User: The binder covers a surface made of the target's N-terminal loop, the strand that follows it and the helices on either side. The target is an oxidoreductase from Pseudomonadota, possibly just one domain of it, and the binder is a 91-residue minibinder.

Target: MSCLPDGGRIINLSLGFATRPAPVAAMYSMAKASINTLTHALALELGPRRITVNAVAPGWTRTDMNAAVRENAQLVQAIEADTAPGRFGEPEDIASVVAFLASEEGRWVTGQVVEASGGHKL

Starting binder: DDEKFSVFGIKFKVKGDDGVVIIVSPVDDGTLVIDVFALKSRKDKKNIVPKLIEDYRPFIIFNNIKSITIRPNLIDDDDDDDDVIVIPISP

Backbone model:
């Protein structure tokens, strides 16, 4: 029954702009809420086995999936203006958060949705 | 050394000393991609897969997931074992 080794990590990548060229607002919100809710529930279930369960929600990140969006200068400017550092994220900005959550240093973080978004639309 | 896994063009460095690391990525085509790192053997994959499907069933149903793709990344192995598991989701 307990097939997962103790001390493991589950990291859900939450849906966001990094996964779609443009979100469909209601469906995006519902899909995001569903993975976040599952993250919380699994963290409670697996916590006694020292397994952490978290979600990472990327913001706008320079990926091939949004290359067409990034050709629109006005849209790029709007996105950058809504992001606190004033820039798109890089893939490494997301990867570092995932690596931290996967590491021993992340052992006390569970049940959380981490917005790795540069504060987009705070 | 570096693991050469990519989701959304993002490469992950995942080296777990004592635990399996699982990264779950919903994709726009209705696929749920599950990457399993620090897996010690293919037999461990056999034990993990049914549990993941059971735990993620509400998400699978709610989001109309059409298939699950599981990519094992074994310790000390290339990523070229053709062990990718594709599980179509029947209505």
């Amino acid at each position: 029954m307990s097939c997962l080794p103790d001390g493991g990590r589950i990291i859900n990548l939450s849906l966001g702009f990094a996964t779609r060229p443009a979100p469909v607002a209601a469906m995006y919100s519902m899909a995001k809420a569903s993975i976040n809710t599952l993250t919380h529930a699994l963290a409670l279930e697996l916590g006694p086995r020292r397994i952490t369960v978290n979600a990472v929600a990327p913001g706008w990140t320079r990926t091939d999936m949004n290359a067409a969006v990034r050709e629109n200068a006005q849209l790029v400017q709007a996105i950058e203006a809504d992001t606190a550092p004033g820039r798109f994220g890089e893939p490494e900005d997301i990867a570092s958060v995932v690596a931290f959550l996967a590491s021993e240093e992340g052992r006390w973080v569970t049940g959380q949705v981490v917005e790795a978004s540069g504060g987009h639309k705070l | 050394d570096d693991e050469k896994f990519s989701v959304f063009g993002i490469k992950f460095k995942v080296k777990g000393d004592d635990g399996v690391v699982i990264i779950v990525s919903p994709v726009d085509d209705g696929t749920l991609v599950i990457d399993v790192f620090a897996l010690k053997s293919r037999k461990d994959k056999k034990n993990i897969v049914p549990k993941l499907i059971e735990d993620y069933r509400p998400f699978i149903i709610f989001n109309n997931i059409k298939s699950i793709t599981i990519r094992p990344n074994l310790i000390d192995d290339d990523d070229d074992d053709d062990d990718v598991i594709v599980i179509p989701i029947s209505p």

How does the binder sit there?

Reply: All structures and outcomes here are computed predictions, with no experimental measurements behind them. Binder I22 and V24 pair through their backbones with the target strand from R9 to L13. On one side, the binder's first helix lies against target M30 through E45. On the other, binder I10 and F12 meet the target helix that starts at P91. Each round is compared with the template, the best design so far.

User: What do I10L, I22E and D55W do to the interaction?

Reply: They are predicted to loosen it, so the starting design remains the template. Binder L10 keeps target I94 but loses P91 and A95. E22 preserves the strand pairing, though it puts a charge beside target L4 and I10. W55 reaches beyond target L42 to L4, I10 and L46, but that wider contact does not rescue the combination.

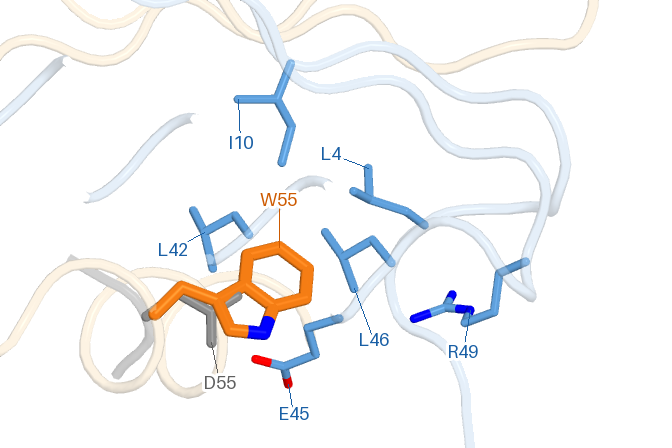
D55W near target L4, I10, L42, E45 and L46, with the old side chain gray, the new one orange and target residues blue. Each close-up shows one of several predicted models, with close polar atoms joined by dashes; the text counts only contacts that most of the models share.

User: How would the binder fare with V20I, V24I and N63L?

Reply: It is predicted to fare worse than the template. Both isoleucines keep their backbone hydrogen bonds, but binder I24 lacks valine's contact with target N12. L63 still touches target A31 but cannot make asparagine's hydrogen bond to S34, and binder F59 also loses S34. These losses may outweigh any benefit from added hydrophobicity.

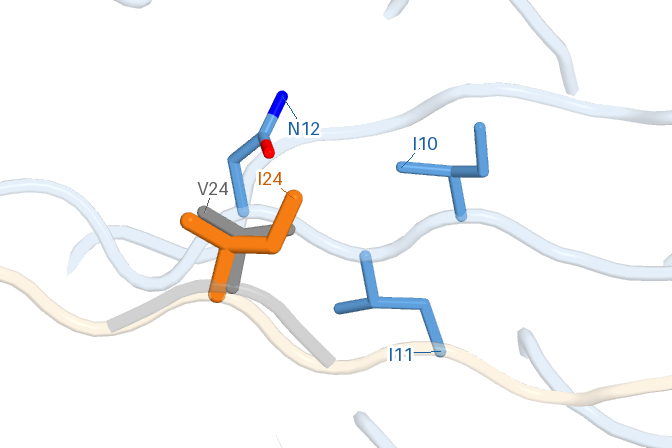
V24I beside target I10, I11 and N12.

User: In which direction do F8T, V20M and D55K push binding?

Reply: Nowhere much in the prediction, and the template stays. Binder T8 touches target L15 in place of the ring's contacts with L13, T19 and M65, while M20 behaves like valine. K55 replaces a like-charge encounter with target E45 with a salt bridge, which may offset the lost packing.

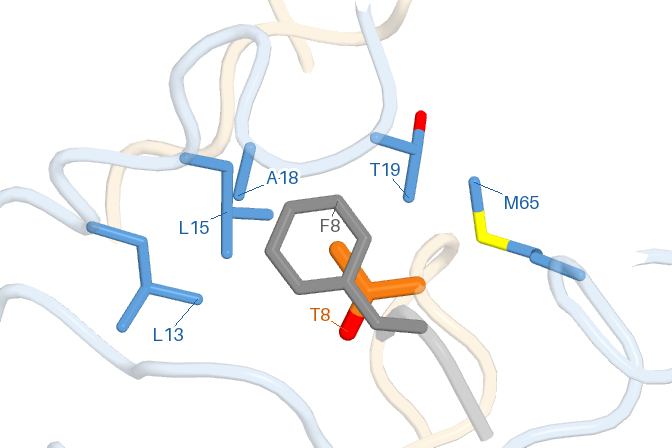
F8T among target L13, L15, T19 and M65.

User: What happens to the interaction with F12I, V20I and N47G?

Reply: It is modelled as looser, so these are dropped. Binder I12 adds target A95 and A99 to its contact with V98, I20 keeps valine's contacts, and position 47 only grazes target C3 either way. Elsewhere, binder V7 gains target V98, while binder I10 loses I94 and V21 loses A102. These mixed shifts give no clear explanation.

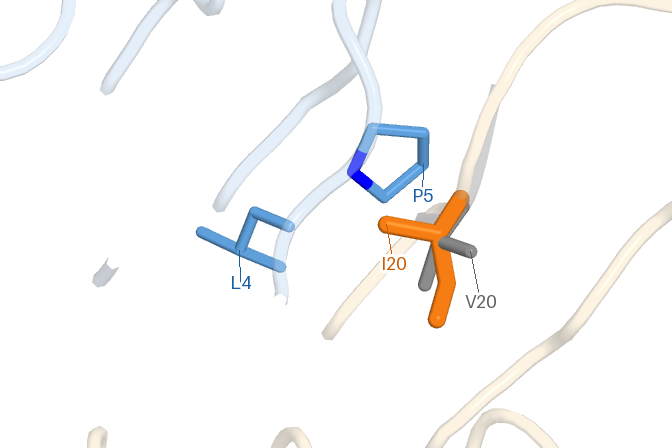
V20I beside target L4 and P5.

User: How would a binder carrying F8N, D55Y and Y56L compare?

Reply: It is expected to do far worse than the template, and no reliable bound arrangement emerges, so its contacts are unknown. The changes remove the hydrophobic ring of binder F8 and also Y56, which hydrogen-bonds to target N12 and rests against L38 and L42. Losing that tyrosine is a plausible cause, though crowding from Y55 could contribute.

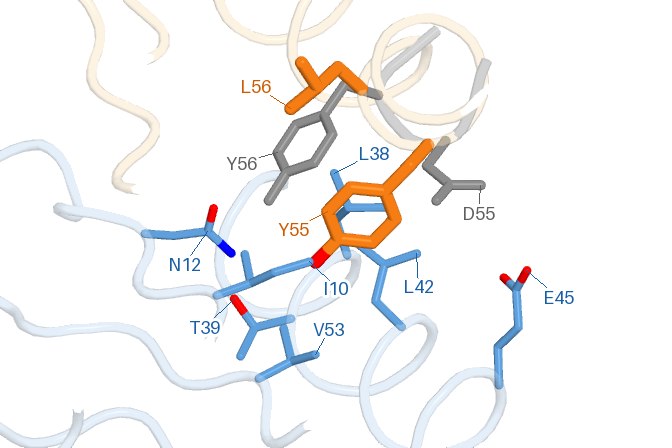
D55Y and Y56L, laid onto the earlier design's pose, near target N12, L38, L42 and E45.

User: Which way do F8M, K51R and D55L move binding?

Reply: Upward, by prediction, and this design becomes the template. Binder L55 keeps the contact with target L42 without holding a negative charge near E45, which probably suits this greasy spot. R51 retains the salt bridge to E45 and adds target L4. M8 keeps only M65 of the ring's partners. The gain belongs to the group.

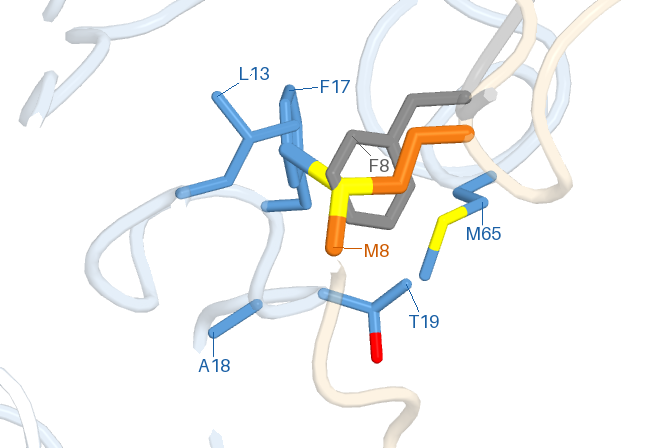
F8M near target L13, F17, T19 and M65.

User: What effect do F12M, I48V and L74Y have on the interaction?

Reply: They are predicted to tighten it, and all enter the template. Binder M12 touches target A95, giving up the L13 and V98 contacts that F12 has in the previous template. Binder V7 now meets A95 and V98, and M8 reaches P91, so a flexible side chain may let its neighbors settle. Binder D18 also loses both a hydrogen bond and a like-charge encounter with target E104. V48 keeps target L4, and position 74 makes no lasting contact before or after.

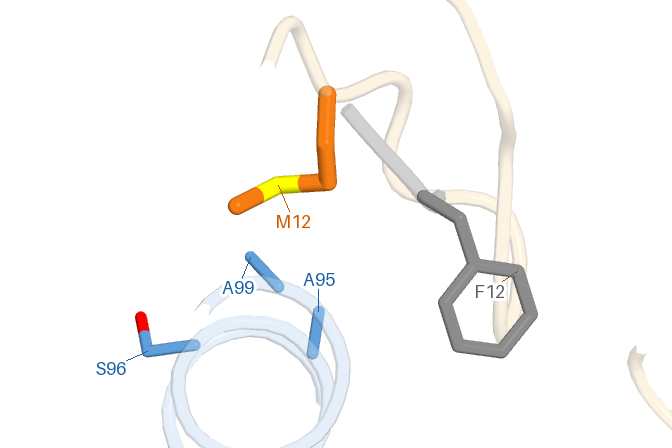
F12M, with the old binder laid onto the new pose, beside target A95, S96 and A99.

User: How would the binder do with F5I alone?

Reply: Likely better, according to the prediction, so I5 joins the template. Binder F5 lies against target V98, A99 and A102, whereas isoleucine only brushes the alanines. The contacts do not explain the gain. Perhaps a smaller side chain lets the binder sit more comfortably on this helix.

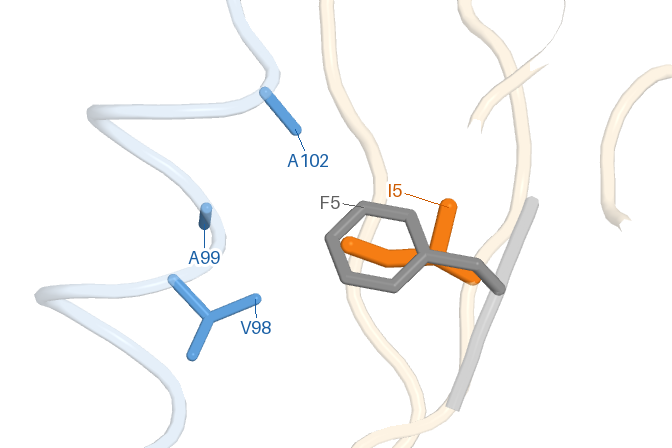
F5I facing target V98, A99 and A102.

User: Where do K15A, G16Y and D17F send binding?

Reply: Downward in the model, and the template stands. Binder A15 loses the backbone hydrogen bond to target E104, and Y16 makes hardly any contact. F17 on the binder leans on target G8 and R9 but gives up aspartate's hydrogen bond to the G8 backbone and its salt bridge to R9. This polar edge seems poorly served by hydrophobic replacements.

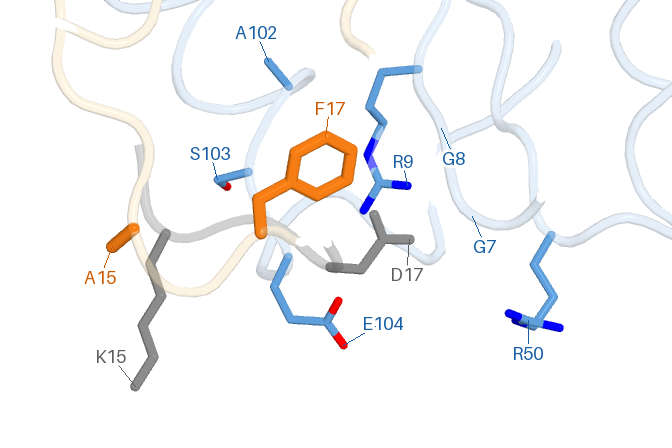
D17F and K15A near target G7, G8, R9 and E104.

User: What does K15P do to the interaction?

Reply: It is computed to loosen it and is not kept. Binder P15 touches target S103, but the backbone hydrogen bond to E104 disappears, and binder D17 loses its hold on target G7 and G8. Proline lacks a backbone NH and restricts the chain, so it probably distorts this loop.

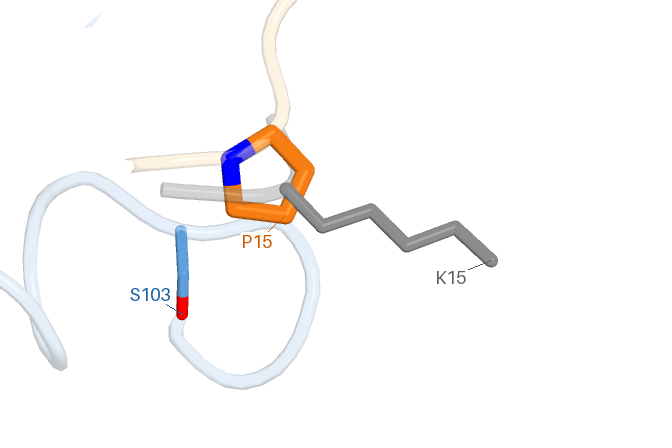
K15P beside target S103.

User: How would D17E, L55I and Y56R fare against the template?

Reply: Far worse, the prediction says, so none is retained. Binder E17 trades target G7, G8 and R9 for a salt bridge with R50, and I55 still meets L42. R56 loses tyrosine's hydrogen bond to target N12 and scarcely reaches L38 and L42, while binder R51 loses L4 and its bridge to E45. A charge likely fits poorly in the tyrosine's largely hydrophobic site.

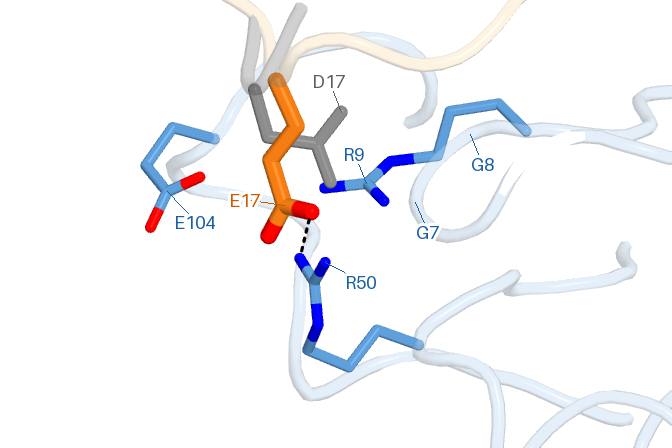
D17E among target G7, G8, R9, R50 and E104.

User: In which direction does G19R push binding?

Reply: Predicted binding stays put, as does the template. Glycine makes little contact, whereas binder R19 forms a salt bridge with target E104 and a hydrogen bond to the A102 backbone. It also approaches the positive target R9, and binder D17 loses G7 and G8, so gains and losses may cancel.

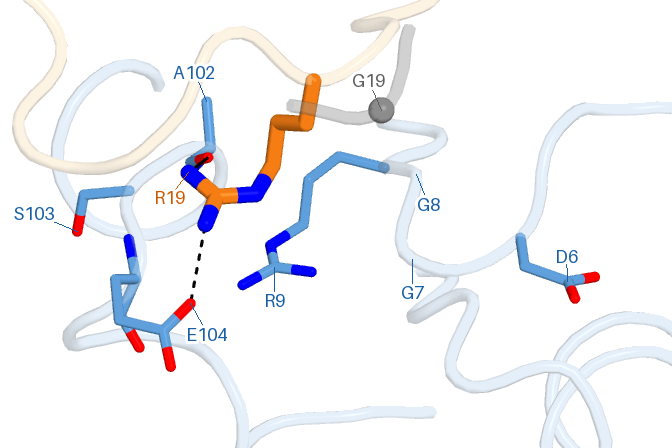
G19R near target G8, R9, A102 and E104.

User: What do G19E, P26Q and R51V do to the interaction?

Reply: Nothing notable is predicted, and the template is unchanged. Binder E19 takes over D17's contacts with target G7 and G8, while Q26 loses proline's contact with target F17. V51 gives up target S2 and the bridge to E45, but keeps C3 and L4 and adds M1. That bridge therefore looks dispensable in this combination.

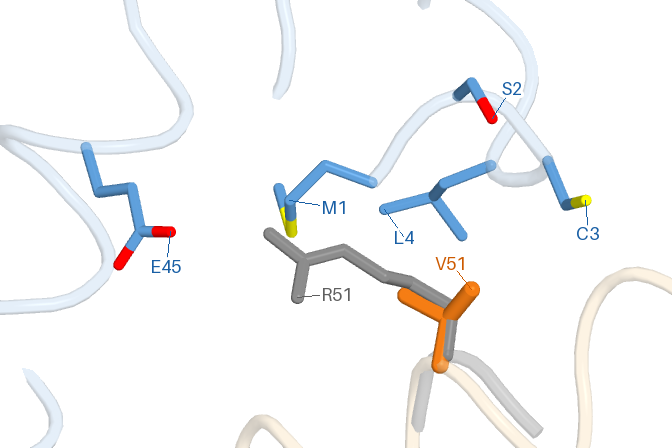
R51V beside target M1, S2, C3, L4 and E45.

User: How would the binder fare with I5N, I10H and S25E?

Reply: It is expected to fall behind the template. Binder N5 has no lasting target contact, H10 keeps P91 and A95 and adds E92, and E25 rests against L13. Binder M8 loses P91, and V14 loses A99 and A102. Polar groups may unsettle this hydrophobic face, though no single change can be blamed.

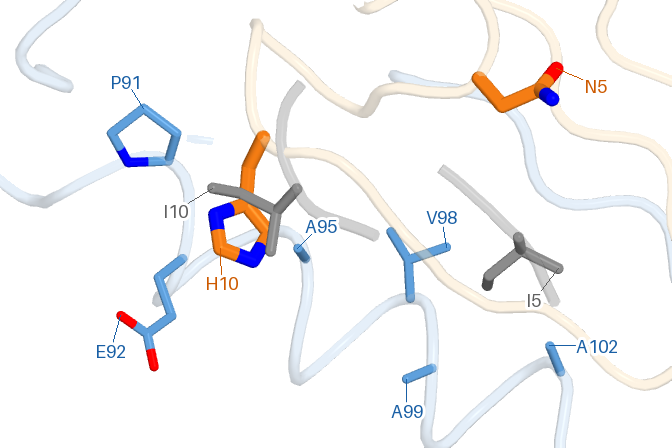
I10H and I5N along target P91, E92, A95, V98, A99 and A102.

User: Which way do V48I, R51Y and N63G move binding?

Reply: Downward, as modelled, so they are set aside. Binder I48 touches target L4 just as valine does. Y51 keeps C3 and L4 but loses S2 and the bridge to E45. G63 loses the hydrogen bond to target S34, and glycine tends to destabilize helices. Since V51 also lacks the bridge in a neutral round, position 63 is a reasonable suspect.

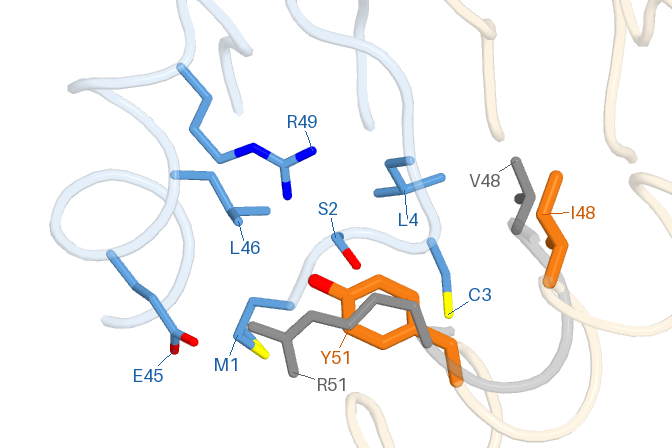
R51Y and V48I near target S2, C3, L4 and E45.

User: What does N47A do to the interaction?

Reply: The interaction is predicted to hold, and the template keeps N47. Binder A47 only skims target C3, without the backbone hydrogen bond made by asparagine, which suggests that bond contributes little.

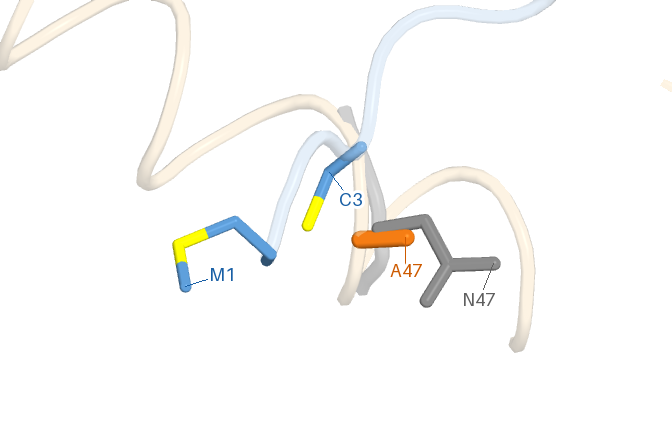
N47A beside target M1 and C3.

User: Which design comes out best overall?

Reply: The template reached with F5I, which also carries F8M, F12M, I48V, K51R, D55L and L74Y. It is predicted to bind far better than the start, with a confidently modelled interface.

Final binder: DDEKISVMGIKMKVKGDDGVVIIVSPVDDGTLVIDVFALKSRKDKKNVVPRLIELYRPFIIFNNIKSITIRPNYIDDDDDDDDVIVIPISP

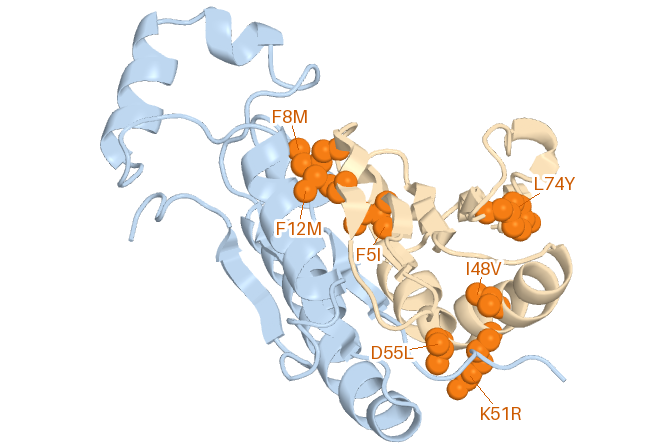
The whole final complex, with the target pale blue, the binder pale orange and side chains that differ from the start as orange spheres.

User: What does this target want from a binder?

Reply: The predictions favor a paired strand with hydrophobic packing on both sides. Binder V20, I22 and V24 supply the backbone bonds to target R9 through L13. Against the target helix from P91 to A102, they favor moderately sized nonpolar side chains: binder I5, V7, M8, I10, M12 and V14. Only I5 has its benefit shown in isolation.

On the binder's helix, they favor tyrosine at 56 for target N12, L38 and L42, with an uncharged leucine beside it at 55. Both rounds replacing Y56 are predicted to do far worse, and both replacing N63, the hydrogen-bond partner of target S34, worse, although each includes other changes. Binder F59 and F62 cover target M30, S34 and I35 but are never varied. Binder V48 and R51 meet target L4, and positions 19 and 47 look tolerant.

The binder's loop appears to need its backbone bond from K15 to target E104 and a carboxylate near target G8 and R9. The predictions argue against proline at binder position 15 and, less firmly, against aromatics at 16 and 17, polar side chains at 5 and 10, and a charge at 22. They also show that a side chain with more contacts does not necessarily make a better design.